# Nanobody variants against Bacillota phosphomannomutase

The target is phosphomannomutase from Bacillota, possibly a single domain of it.

Target sequence: MQYRDTGRNSKCTPESWNKARKELIDAIVCMGYPEEFGEMIARNLRSEKMMRRMTAYLFSAKPRTAEEIADEMLALMSDRERWIAKKESEQANARYNEFLNGRSEEESK

Starting nanobody, numbered sequentially along the chain: QVQLQESGGGLVQPGGSLRLSCAASGSISSGDLLGWYRQPPGKQREWVATILSERFIWYADSVKGRFAISRDNAKNTVYLQMNDLKPEDTAVYYCNANGRGRNSWGQGTQVTVSS

All structures here, and every gain, loss or tie, come from computation rather than measurement.

## W to F at position 58, R to Q at position 100

This variant ranks worse than the starting design. In CDR2, W58 lies against target F37 and M40; the smaller F58 keeps M40 but trades F37 for M73. In CDR3, R100 hydrogen-bonds to the target backbone at M31 and P63 and rests on M31 and Y33, whereas the shorter, neutral Q100 retains only Y33. Either loss could explain the drop.

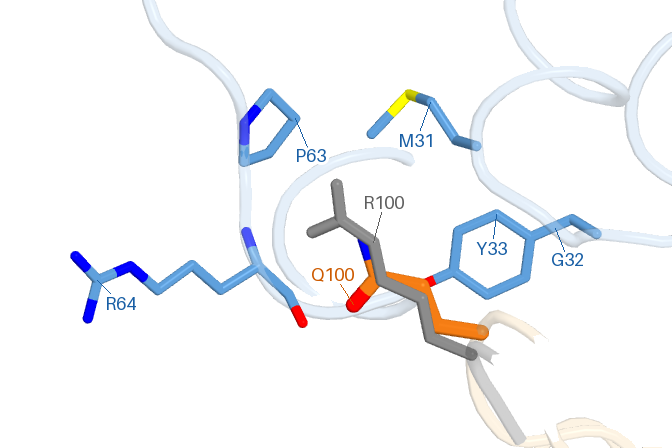
R to Q at position 100 near target M31, Y33 and P63, with the old side chain gray, the new one orange and target residues blue. In every panel, a dashed line is a polar contact in that particular model; the description keeps to bonds found in a majority of the models.

## L to F at position 33, R to H at position 55, N to Q at position 98, G to M at position 101

The result ranks far worse than the start, with no reliable binding pose. Originally, L33 in CDR1 nestles among target Y33, P34, F37 and A66, and binder N98 touches P34, so larger side chains may crowd this patch. H55 is unlikely to reproduce the salt bridge from R55 to target D71, and M101 adds bulk beside target G32.

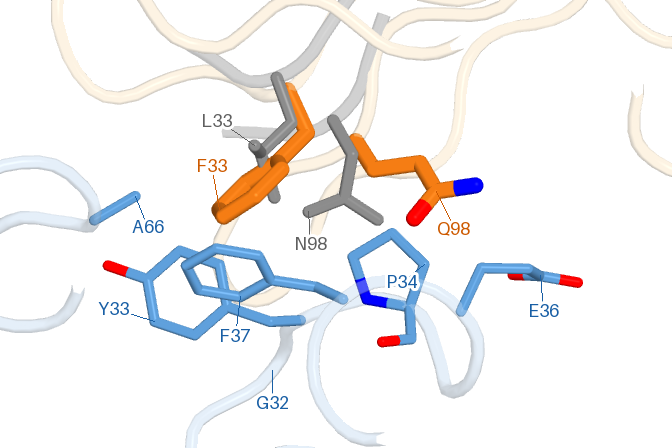
L to F at position 33 and N to Q at position 98, overlaid on the earlier pose near target Y33, P34 and F37.

## L to F at position 52, F to Y at position 56

Together these CDR2 edits rank far worse than the start. F52 keeps the contacts of L52 with target A66 and E67 and adds A70. Y56 stays on target A70 and L74 and gains a hydrogen bond to D71, but loses M73. Extra bulk may fit poorly against this helix, though the contacts do not explain so large a fall.

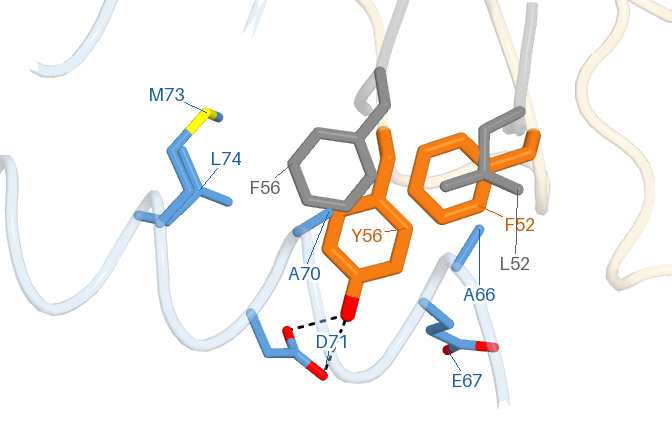
L to F at position 52 and F to Y at position 56, beside target A66, A70, D71 and M73.

## L to G at position 33, F to A at position 56, R to Y at position 100, G to S at position 101

This variant also ranks far worse, and its placement on the target is uncertain. G33 and A56 remove most of the hydrophobic surface that meets target F37 and M73, a plausible cause. Y100 also lacks the charged tip of arginine, while S101 alters a position that only grazed the target.

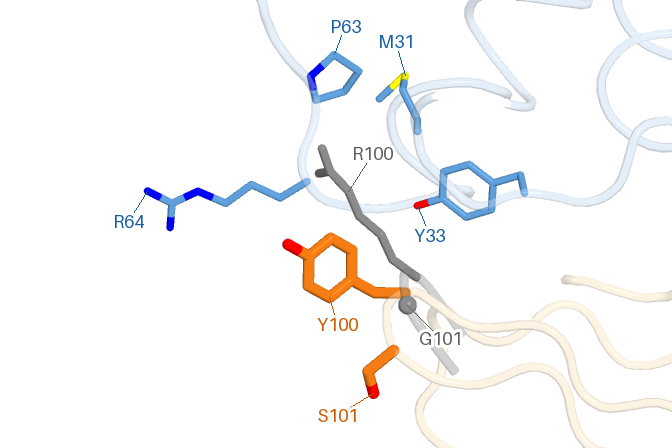
R to Y at position 100 and G to S at position 101, overlaid on the earlier pose near target M31, Y33 and P63.

## W to L at position 58, G to K at position 101

Against the start, this pair ranks far worse and yields no trustworthy pose. Leucine is hydrophobic but probably cannot cover target F37 and M40 as the broad tryptophan ring does. Replacing the flexible G101 with a long, charged lysine could also disturb CDR3.

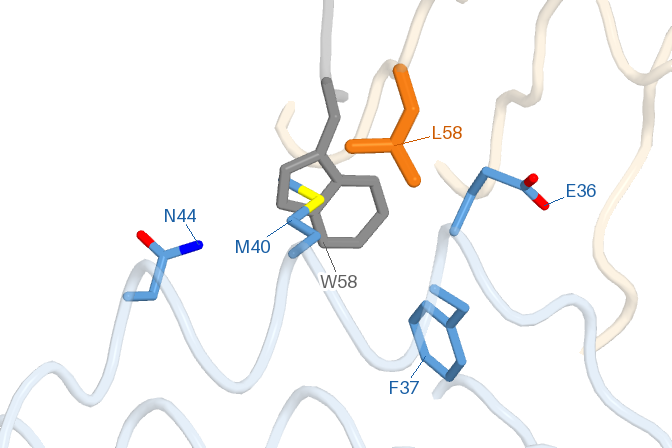
W to L at position 58, with target E36, F37, M40 and N44.

## L to A at position 52, F to M at position 56

The variant ranks worse than the start. M56 preserves the phenylalanine's contacts with target A70, M73 and L74, but the short A52 reaches only A66 and loses E67. Elsewhere, binder G31 gains a backbone hydrogen bond with target A66 and binder S53 settles against E67, while R100 loses its bond to target M31. The gains apparently fail to offset the losses.

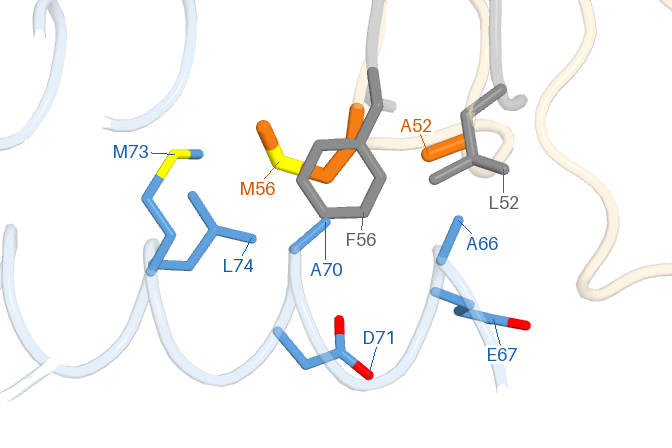
L to A at position 52 and F to M at position 56, along target A66, E67, A70 and M73.

## N to S at position 98, R to K at position 100

This variant ranks about the same as the start, which remains the best design so far. The small, polar S98 still touches target P34. K100 still lies along target M31 and Y33 but lacks the arginine's backbone hydrogen bonds, suggesting that those bonds are dispensable.

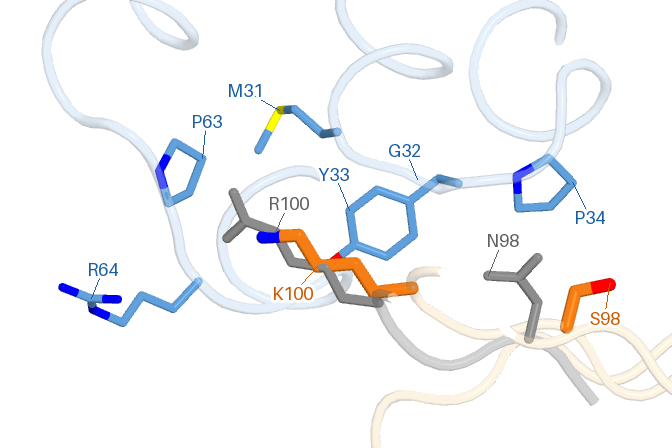
N to S at position 98 and R to K at position 100, near target M31, Y33 and P34.

## R to G at position 55, R to Y at position 100

Replacing both arginines gives a design that ranks worse than the start. G55 gives up the salt bridge to target D71, and Y100 merely brushes target Y33 and R64. Framework W47 also loses target M40. A rigid ring may follow the target's loop less well than a flexible side chain, but the lost salt bridge could matter as much.

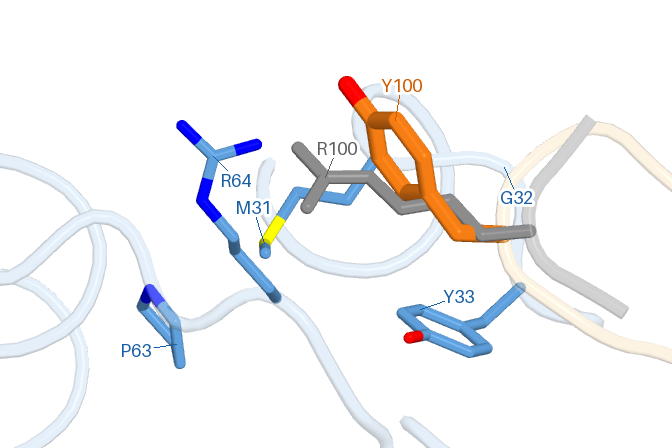
R to Y at position 100, beside target M31, Y33, P63 and R64.

## W to I at position 58, N to Y at position 98

These edits rank far worse than the start, leaving no dependable pose. The branched I58 offers less surface to target F37 and M40, while Y98 puts a large ring where a small amide met target P34. Either could spoil the fit.

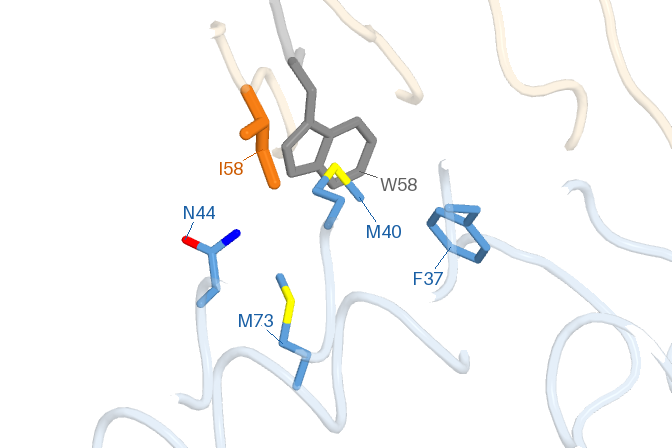
W to I at position 58, with target F37, M40, N44 and M73.

## L to N at position 33, S to A at position 53, R to S at position 55, G to S at position 99

Here the design ranks far worse, and no convincing complex emerges. N33 brings a polar amide to the largely nonpolar patch around target P34 and F37, and S55 removes the charge that paired with target D71. Both seem likelier causes than the edits at 53 and 99, which were only marginally in contact.

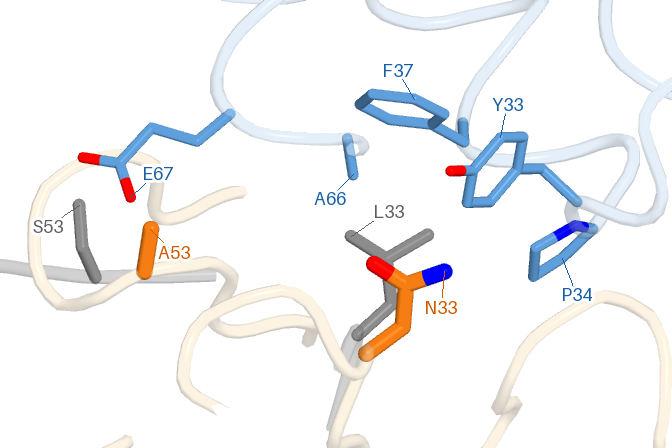
L to N at position 33 and S to A at position 53, overlaid on the earlier pose near target P34, F37 and E67.

## G to S at position 31, S to N at position 53

This variant ranks better than the start and becomes the best design so far, so both edits carry forward. Previously, G31 in CDR1 and S53 in CDR2 only skimmed target A66 and E67, respectively. Now S31 rests on target T65 and hydrogen-bonds to E67, while N53 both lies against E67 and hydrogen-bonds to it. Small hydrogen-bond donors plausibly suit this acidic residue near the start of a helix, though their separate contributions are unknown.

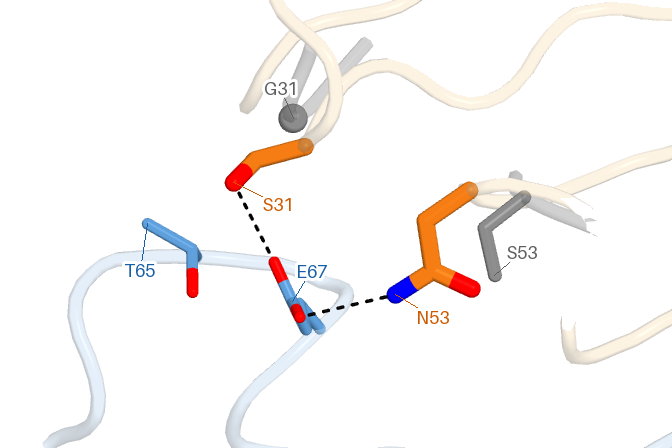
G to S at position 31 and S to N at position 53, with target T65 and E67.

## S to H at position 31, F to W at position 56

Compared with the new best design so far, this pair ranks worse. H31 keeps the serine's contacts with target T65 and E67. W56 covers target A70 and M73, as F56 does in that design, and adds L74. Binder framework residues A68 and N83 also meet target Y96 and F99, respectively. These added contacts leave the decline unexplained.

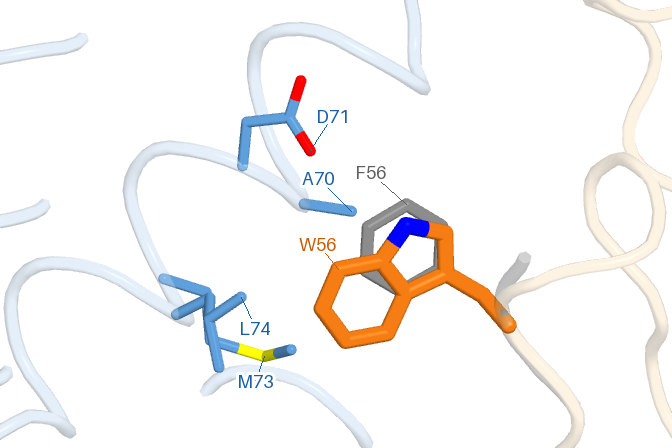
F to W at position 56, with the old binder overlaid on the new pose near target A70, M73 and L74.

## S to R at position 31, L to G at position 33, N to H at position 98, G to P at position 99

The combination ranks far worse than the best design so far and has no well-defined pose. G33 removes the side chain that meets target P34, F37 and A66. H98 replaces an asparagine that now hydrogen-bonds to the backbone of target G32. P99 may also constrain CDR3, and R31 is much longer than the serine beside target E67.

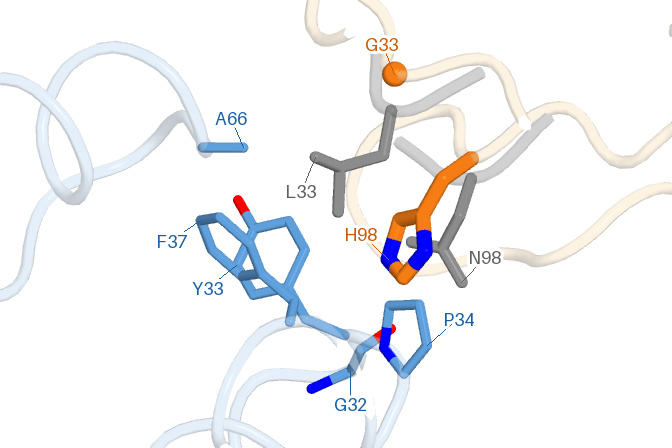
L to G at position 33 and N to H at position 98, overlaid on the earlier pose near target G32, P34 and F37.

## D to G at position 32, F to L at position 56, G to Y at position 99, N to D at position 103

This set ranks better and is carried forward whole as the best design so far. Positions 32, 99 and 103 make no lasting target contact before or after, and L56 keeps target M73 but loses A70. The pose shifts: W58 gains a hydrogen bond to the backbone of target E36, while S31 loses target T65 and E67, and W47 loses target M40. Altered loop shape may let the nanobody sit more favorably, but the contacts single out no edit as the cause.

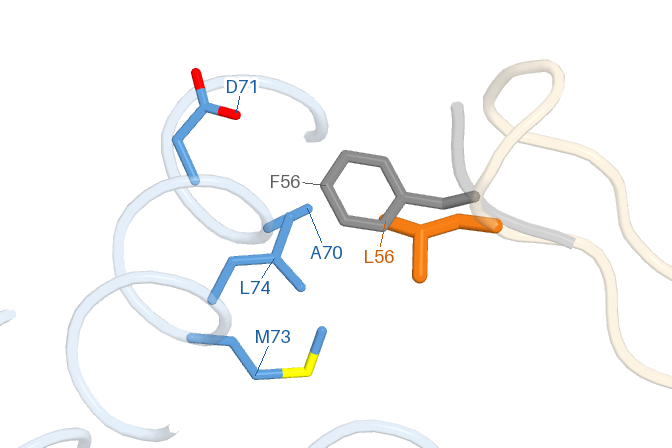
F to L at position 56, beside target A70, D71, M73 and L74.

## L to N at position 33, L to E at position 52, N to Y at position 98, R to S at position 100

Relative to the updated design, this variant ranks far worse, without a credible pose. N33 makes a hydrophobic contact site polar, E52 would put a negative charge beside target E67, and Y98 may be too large for the site at target G32, Y33 and P34. R100 is only in glancing contact by now, so S100 seems a less likely cause.

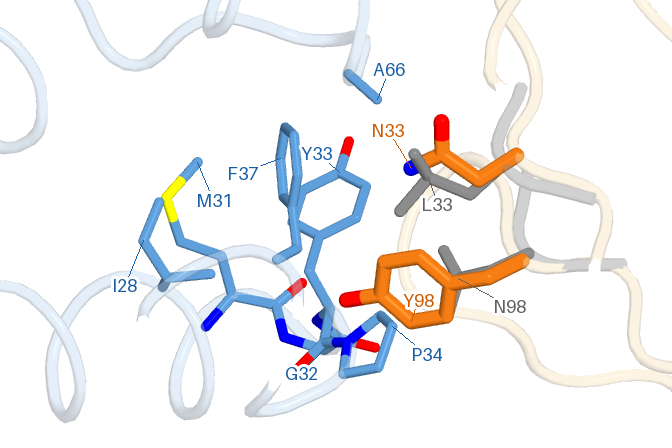
L to N at position 33 and N to Y at position 98, overlaid on the earlier pose near target G32, P34 and F37.

## L to I at position 33, N to E at position 98

This pair ranks far worse than the best design so far, and its pose is unresolved. I33 remains hydrophobic but branches closer to the backbone, which may alter its fit against target P34, F37 and A66. E98 is longer and charged, and lacks the amide that can donate a hydrogen bond to the backbone of target G32.

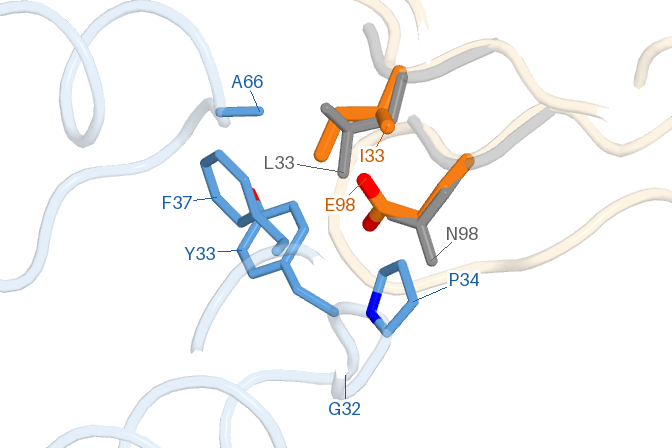
L to I at position 33 and N to E at position 98, overlaid on the earlier pose near target G32, P34 and F37.

## The final design

The best design overall carries S31, G32, N53, L56, Y99 and D103. It ranks far better than the start, and its interface is predicted with confidence.

Final sequence: QVQLQESGGGLVQPGGSLRLSCAASGSISSSGLLGWYRQPPGKQREWVATILNERLIWYADSVKGRFAISRDNAKNTVYLQMNDLKPEDTAVYYCNANYRGRDSWGQGTQVTVSS

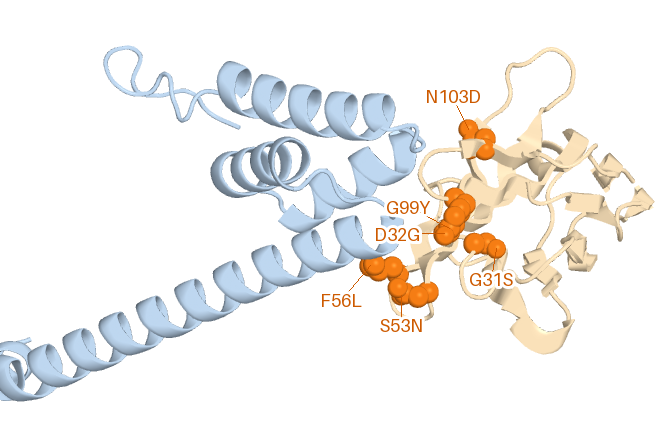
The final complex, with the target pale blue, the binder pale orange and side chains that differ from the start as orange spheres.

## What the target wants from a binder

The predictions favor a hydrophobic center: binder L33 against target P34, F37 and A66, and binder W58 across target F37 and M40. They also favor a small polar residue at 98, with asparagine bonding to the target's G32 backbone and serine tolerated in an earlier design. Along the target helix, leucines at 52 and 56 meet A66, E67 and M73. Framework Y37 and W47, never edited, both contact target E36, Y37 through a hydrogen bond.

Small polar residues at binder positions 31 and 53 are favored as a pair, although the S31 contacts do not survive the later shift in pose.

The predictions argue against replacing L33, shrinking W58, enlarging or charging position 98, swapping L52 for a smaller, aromatic or acidic residue, and putting tyrosine or tryptophan at 56. Each of these edits comes with others, so the preferences are inferred from combinations. Added contacts alone do not ensure better predicted binding.